# Designing a nanobody against a bacterial nitroreductase

Target, a bacterial nitroreductase: MLDSPAVARPFPRLALRALSGLHIALYRLTRGRLGKRLARHDMLLLTTTGRHSGRPHTVPLLYLRVKGELAVIASYGGHPTHPDWYRNLLAEPHAEVQADGKSFPVIARTAEPAERPRLWALAVAEYPGYAGYQEKTDRTIPVVLLRRV

Starting nanobody, numbered sequentially along the chain: QVQLVESGGGLVQAGGSLKVSCAASGRTEDILSMAWFRQAPGKEREFVSGINYEGGTNYADSVKGRFTISRDNTKNTVSLQMDSLKPEDTAVYYCAASDAVIIRSFRPEFFDYWGQGTQVTVSS

Modelled complex:
């Protein structure tokens, strides 16, 4: 059972604000064995421009690599509304990705209806928790493609 | 378009070995995973072994320890070394390719390109 995307922790996140309950033991502040699992090779950091604030907002996301693009899922755990990062991309599709230690600009698009079923099936096959999220909401969970620019 | 051509099938006695190979041609830069599937008469096609272009490999439980998948980056060739063959390994072996990096779920529906297959027959 996948419950939520593993959180890749950027240290600046804070330092800590939320971290008083974060057990350093589980995340291992340094890159210990558990920290590497939570930061998995299949996660990226996406930085979008806040549609109301204009400020950068960074979130960790699981992704798939498909034919020169990166696919991320706007599941928000099955929440009935879209996550803020997706709404930000609708307003400003240019964003930045950090993956495998590299940072690069991307442009985002929502997968078209003809391509979405295959991408969704692949996402569920690789990360089975997504299947349950779609059942929790009436919105069609978007699949977002990020193309390096 | 991508074309896949298998080779190396044949008849071998139980306990013997065979190596099957798959050569990819065409627009091979879009291939990010390759896999071997097999189909015996009257049975559904089943996964045998897969490799993605990040180096991850996977094997069906029935072949672990006996089969080894490898990839030659310079020739766009994937090979399956099959040792300690058993009669139940008799099947048509198909090479398949996908434009996605597949880590865990080597299912036929995620593979866009398929070879014609090569027959492997293991006699008692």

Every structure and binding effect described here is computed, not measured.

## F110L

Is the F110L mutant predicted to hold the target more tightly? Seemingly not; its grip loosens. The binder's Phe110, in CDR3, rests against Ala121, Leu122 and Ala125 on a target helix. With leucine, the complex cannot be placed reliably. The smaller side chain may cover this hydrophobic patch too poorly for this particular parent.

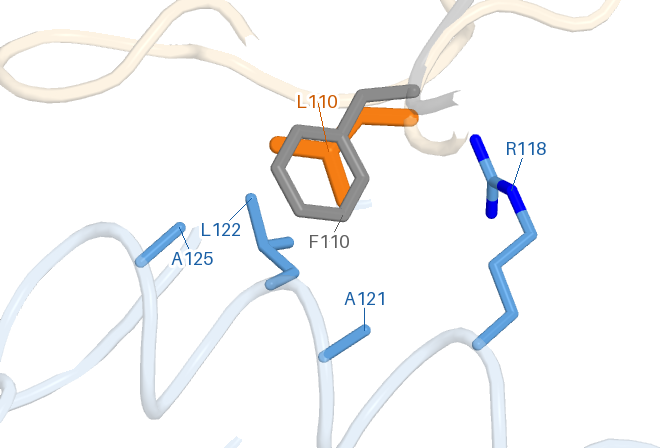
F110L beside target Arg118, Ala121, Leu122 and Ala125, with the old side chain gray, the new one orange and target residues blue. Here and below, any dashes link polar atoms that lie close in one sampled model; the text follows the consensus of the predictions, so the two can differ.

## S105T

Does S105T outperform the parent in predicted binding? No, they perform alike. Ser105 in CDR3 touches the target's Ala125 and hydrogen-bonds to its backbone, while its own backbone bonds to the target's Glu126. Threonine keeps the hydroxyl and all these contacts, and its extra methyl seems to add little. The parent stays.

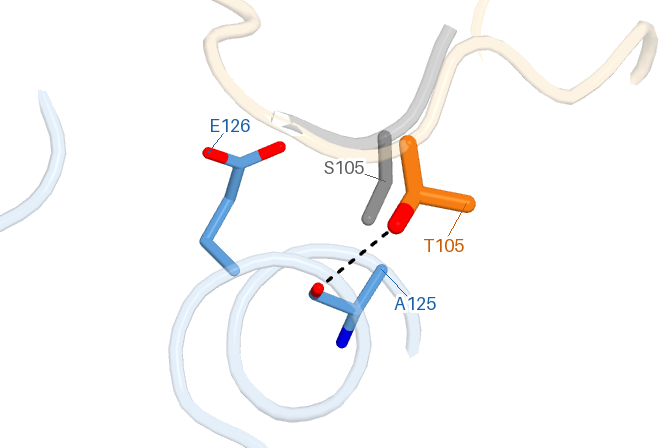
S105T with target Ala125 and Glu126.

## L32W/I102Y

Does L32W/I102Y make the binder less sticky in the model? Yes, far less sticky. Leu32 in CDR1 leans on the target's Arg65, and Ile102 in CDR3 grazes its Leu122 and Glu126. The mutant has no dependable docked position. Bulky aromatic rings may crowd these sites, though neither swap can be blamed individually.

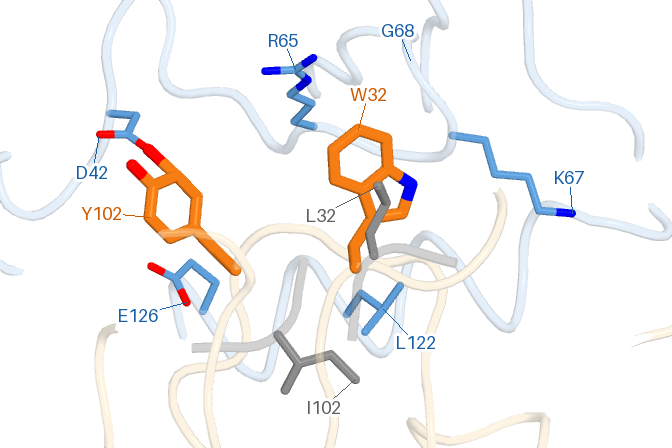
L32W/I102Y with target Asp42, Arg65, Lys67, Gly68, Leu122 and Glu126.

## R104K/F110T

Is predicted binding increased, decreased or unchanged by R104K/F110T? Decreased, by a large margin. Arg104 in CDR3 hydrogen-bonds with the target's Glu126, and Phe110 covers the hydrophobic helix patch. The mutant's placement is uncertain. Lysine keeps the charge but has fewer hydrogen-bond donors, while threonine is small and polar, so either swap could contribute.

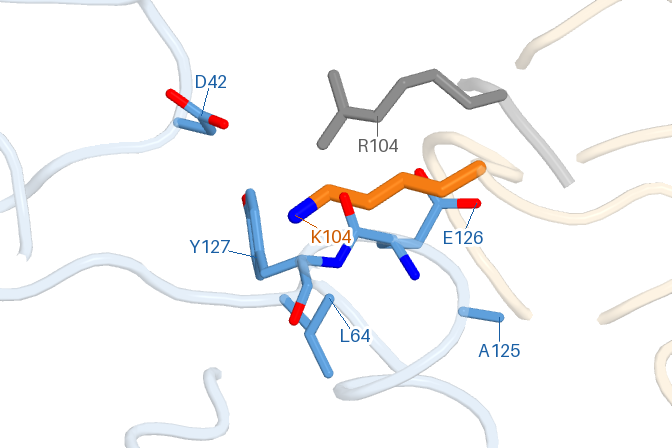
R104K, laid onto the parent's pose, with target Asp42, Leu64, Ala125, Glu126 and Tyr127.

## V101Y

Is the V101Y mutant expected to grip the target more tightly? Seemingly yes. Val101 in CDR3 pairs backbone to backbone with Arg65, on a target strand, and also lies against that residue. Tyrosine keeps both interactions. Its broad ring probably makes a better partner for arginine's long chain and flat, charged tip. This mutant becomes the parent.

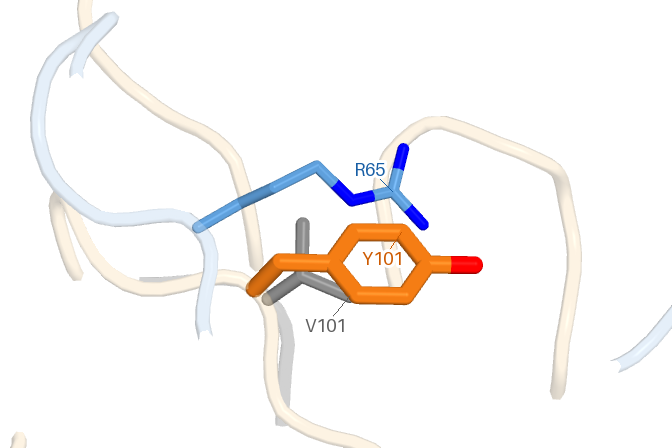
V101Y with target Arg65.

## S98D

Does S98D beat the parent in modelled binding? No, it underperforms badly. Ser98 in CDR3 only brushes the target's Arg118. An aspartate might seem a natural partner for that arginine, yet no trustworthy complex emerges. The contacts do not explain why, although a charge here might disturb the base of the loop.

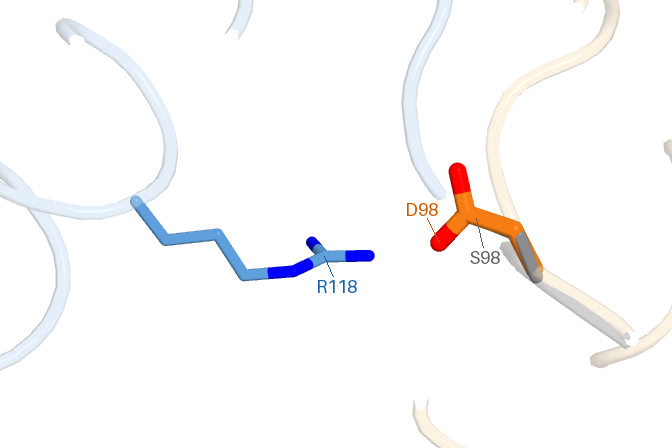
S98D, laid onto the parent's pose, with target Arg118.

## E109I

With E109I, is the binder predicted to become less sticky? No, it is about equally sticky. Glu109 in CDR3 has no lasting contact with the target, and isoleucine merely skims the target's Arg118. Meanwhile, the binder's Ser105 loses its hydrogen bond to the backbone of the target's Ala125. The swap is not kept.

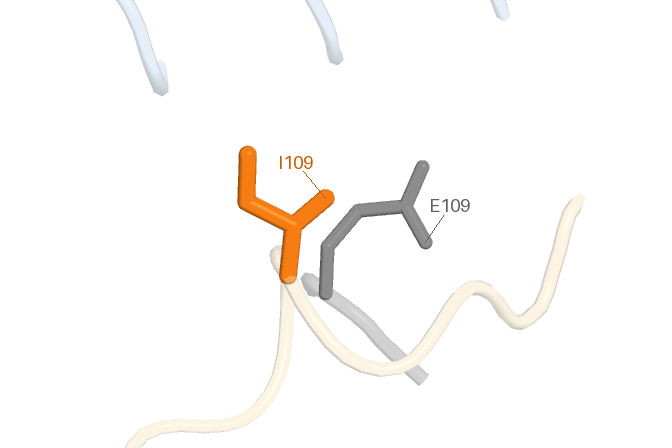
E109I, with no target residue near enough to be drawn.

## D112N

Does D112N increase computed binding, decrease it or leave it unchanged? It increases it. Asp112 in CDR3 forms a salt bridge with the target's Arg118, whereas neutral asparagine makes only light contact, so the contacts do not account for the gain. The binder's Asp99 already pairs with that arginine, and another negative charge nearby may be unhelpful. Asn112 joins Tyr101 in the parent.

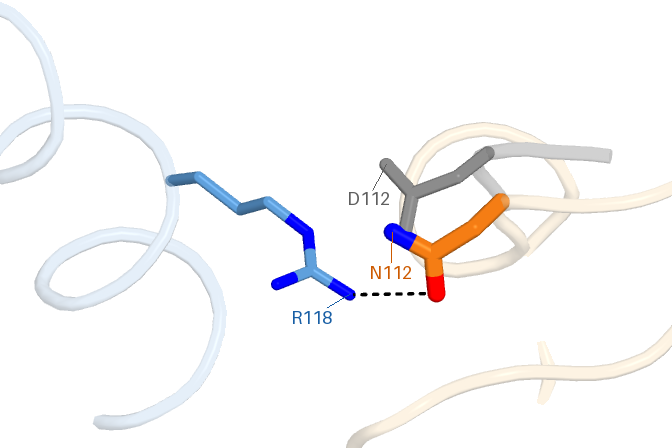
D112N with target Arg118.

## Y101M/N112D

Does the Y101M/N112D mutant hold on more tightly in the prediction? Seemingly not; its grip loosens. Met101 keeps tyrosine's backbone pairing and packing with the target's Arg65, Asp112 restores the salt bridge to its Arg118, and the binder's Glu54 gains contact with the target's His41. However, the swaps remove the ring and undo the favorable D112N, and either could cause the drop.

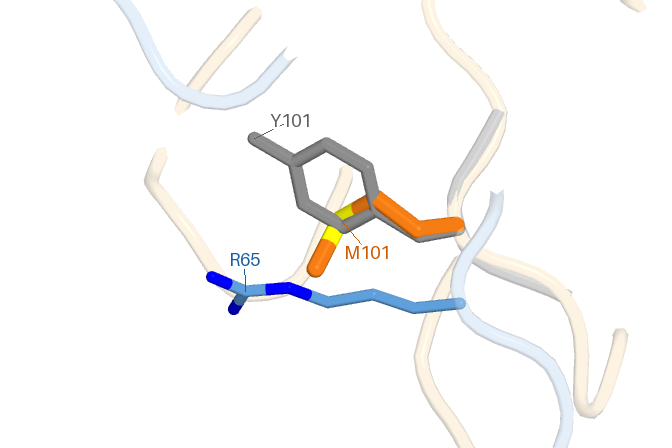
Y101M with target Arg65.

## E54G/F110L

Is E54G/F110L expected to outperform the parent at binding? No, they perform alike. Glycine removes the salt bridge from Glu54 in CDR2 to the target's Arg65, but also a possible repulsion from the target's Asp100. Like phenylalanine, Leu110 touches the target's Ala121 and Leu122 and bonds through its backbone to Arg118, but it no longer reaches Ala125.

Elsewhere, the binder's Ser98 gains a hydrogen bond to Arg118, while its Ser105 loses the one to Ala125. Leucine, harmful earlier, thus appears tolerable in this setting. Neither swap is kept.

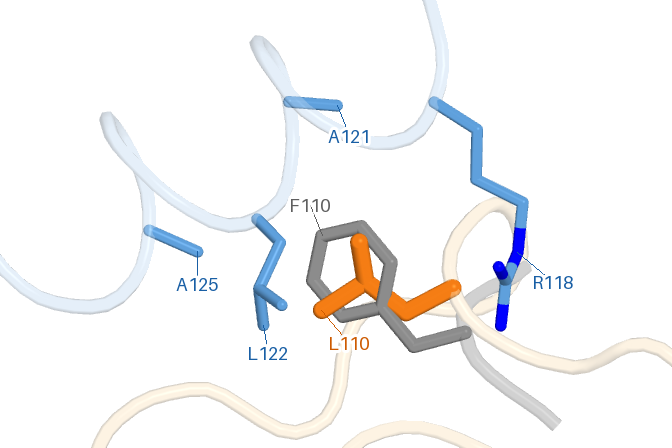
F110L with target Arg118, Ala121, Leu122 and Ala125.

## R104V

Does R104V leave the binder less sticky in the model? Yes, less sticky. In this parent, Arg104 forms salt bridges with the target's Asp42 and Glu126, lies against Glu126 and hydrogen-bonds to its backbone. Valine retains only the bond from its own backbone to Glu126 and picks up contact with the target's Arg37. A short, uncharged side chain appears ill suited to this acidic patch.

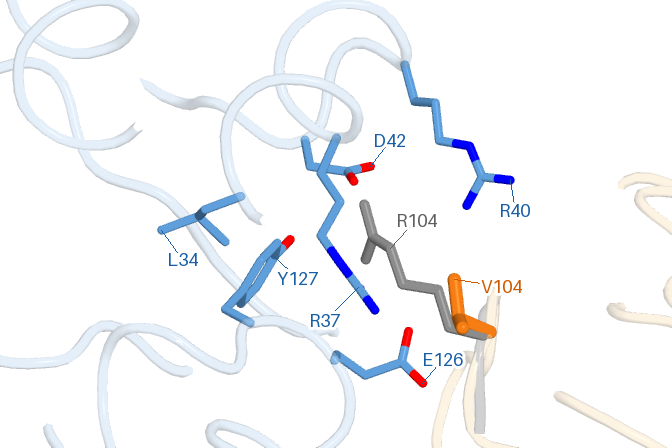
R104V with target Leu34, Arg37, Arg40, Asp42, Glu126 and Tyr127.

## D99M/R107N

Is expected binding increased, decreased or unchanged by D99M/R107N? Sharply decreased. Asp99 in CDR3 pairs backbones with Lys67 in a target loop, packs against it and forms a salt bridge with the target's Arg118. Arg107, also in CDR3, hardly meets the target's Ala125. The mutant cannot be positioned with confidence. Losing the well-connected aspartate is the likelier cause, though the swaps are not separated.

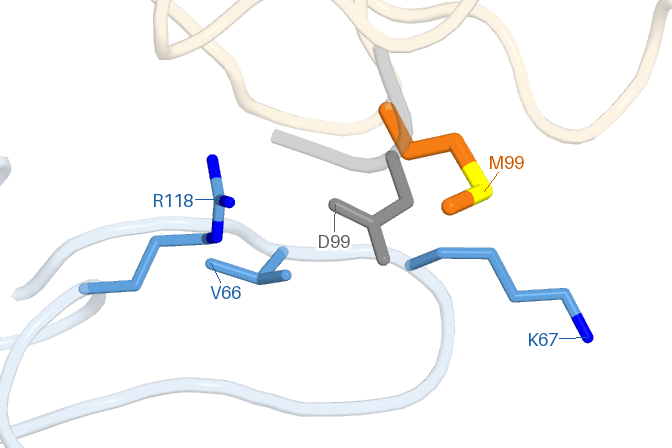
D99M with target Val66, Lys67 and Arg118.

## D99S/Y101E

Is the D99S/Y101E mutant predicted to cling more tightly? Seemingly not; its grip loosens greatly, and no reliable complex is found. Serine lacks the charge that Asp99 offers the target's Arg118. Glutamate could in principle attract the target's Arg65, but it lacks the flat ring of Tyr101. Both positions pair with the target's backbone, so changing them together may unsettle the loop's seating.

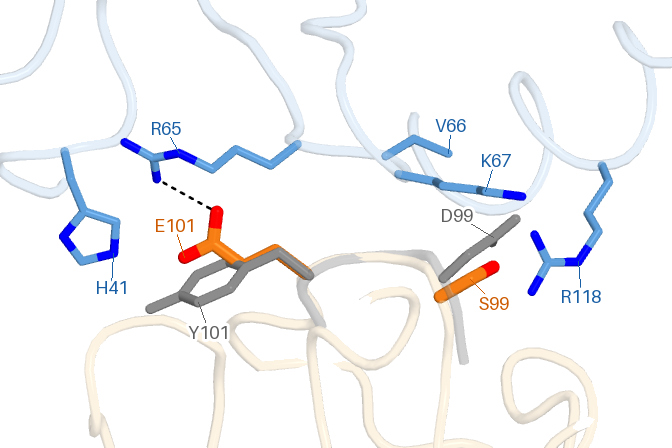
D99S/Y101E with target His41, Arg65, Val66, Lys67 and Arg118.

## E109I/F110L

Does E109I/F110L outperform the parent in computed binding? Yes, it does. Where Glu109 had no stable contact, isoleucine now rests on the target's Ala121. Leu110 gives up the target's Ala125 but keeps Ala121, Leu122 and the backbone bond to Arg118. The binder's Ala100 gains packing on the target's Val66, its Glu54 no longer sits near the target's Asp100, and its Ser105 loses the hydrogen bond to Ala125.

Neither swap helped alone in earlier parents. Together, the aliphatic side chains may share the helix surface more comfortably, although the changed background could also matter. Both are carried forward.

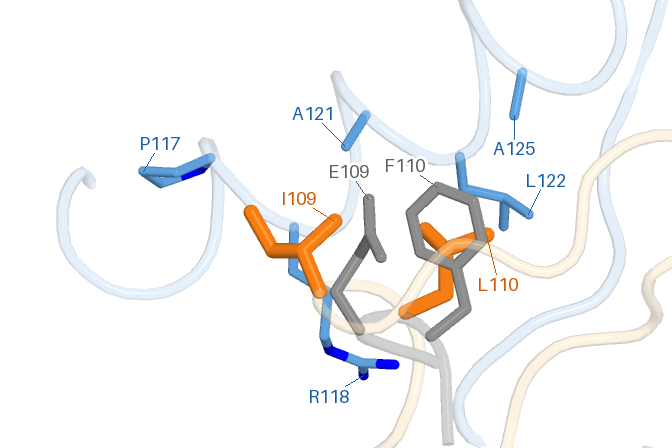
E109I/F110L with target Pro117, Arg118, Ala121, Leu122 and Ala125.

## Y53S/I103K

With Y53S/I103K, does the modelled binder become less sticky? No, it becomes stickier. Position 53 in CDR2 makes no consistent target contact as tyrosine or serine. Ile103 in CDR3 bonds through its backbone to the target's Glu126, and lysine keeps that bond while adding a salt bridge to the target's Asp42. The new charge pair is a plausible explanation, but neither swap is tested alone. Both enter the parent.

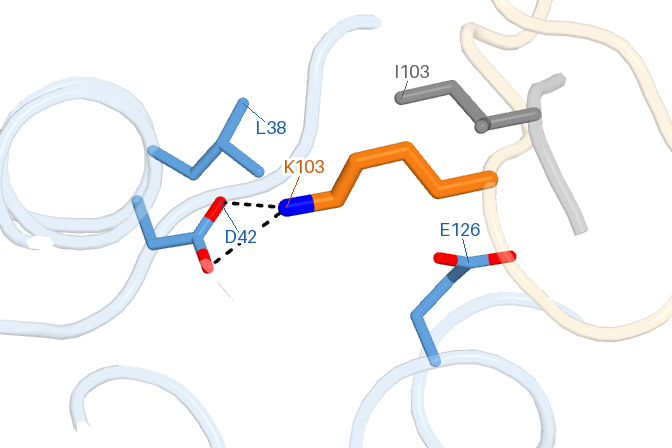
I103K with target Leu38, Asp42 and Glu126.

## D99A/S105T

Does D99A/S105T increase predicted binding, decrease it or leave it unchanged? It decreases it. Ala99 keeps the backbone pairing with the target's Lys67 but loses the packing there and the salt bridge to its Arg118. Thr105 touches the target's Ala125 just as serine does. The binder's Ala100 also leaves the target's Val66, and the backbone bond to Arg118 passes from the binder's Leu110 to Ile109. Since S105T made little difference in an earlier parent, suspicion falls on D99A.

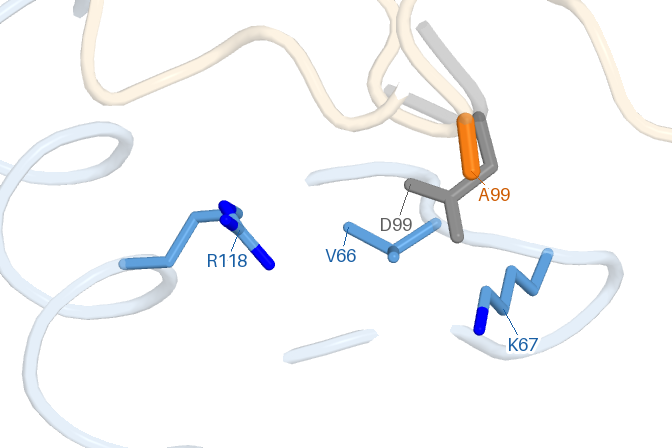
D99A with target Val66, Lys67 and Arg118.

## S105I

Is the S105I mutant expected to hold the target more tightly? Seemingly not; its grip stays similar. Isoleucine, like serine, sits against the target's Ala125, so the hydroxyl appears dispensable. The binder's Lys103 gains packing on the target's Glu126, while its Arg104 loses both packing and hydrogen bonds there. These shifts may offset one another, and the parent stays.

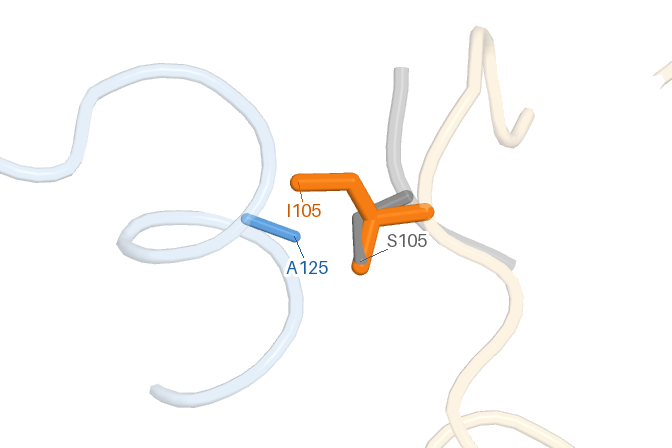
S105I with target Ala125.

## What this target wants from a binder

The best design carries Y53S/V101Y/I103K/E109I/F110L/D112N. Its interface is modelled with confidence, and it is predicted to bind far better than the starting nanobody.

Its sequence: QVQLVESGGGLVQAGGSLKVSCAASGRTEDILSMAWFRQAPGKEREFVSGINSEGGTNYADSVKGRFTISRDNTKNTVSLQMDSLKPEDTAVYYCAASDAYIKRSFRPILFNYWGQGTQVTVSS

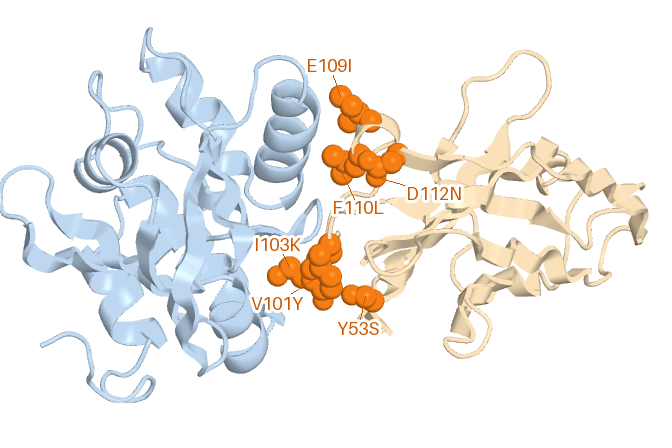
The whole final complex, with the target pale blue, the binder pale orange and side chains that differ from the start as orange spheres.

The predictions favor an interface carried mainly by CDR3. Binder positions 99 and 101 pair with the backbone of the target's Lys67 and Arg65, with a small Ala100 between them touching the target's Val66 and Leu122. Aspartate at 99 reaches the target's Arg118, and every mutant that replaces it fares worse, though always alongside another swap. Tyrosine is the best residue tried at 101, and the binder's Leu32 and Glu54 also meet Arg65.

Near the target's acidic Asp42 and Glu126, the predictions favor long, positive side chains, namely the binder's Lys103 and Arg104. The helix patch around the target's Ala121 and Leu122 suits hydrophobic residues, best supplied by Ile109 and Leu110 together. At binder position 112, neutral asparagine is preferred to aspartate, and in the final model it hydrogen-bonds to Arg118. Position 105 accepts serine, threonine or isoleucine.

The predictions argue against aspartate at binder position 98, valine at 104, and the combinations L32W/I102Y and R104K/F110T. They also caution against adding acid simply because a target arginine is near, or assuming that a swap behaves the same way in every parent.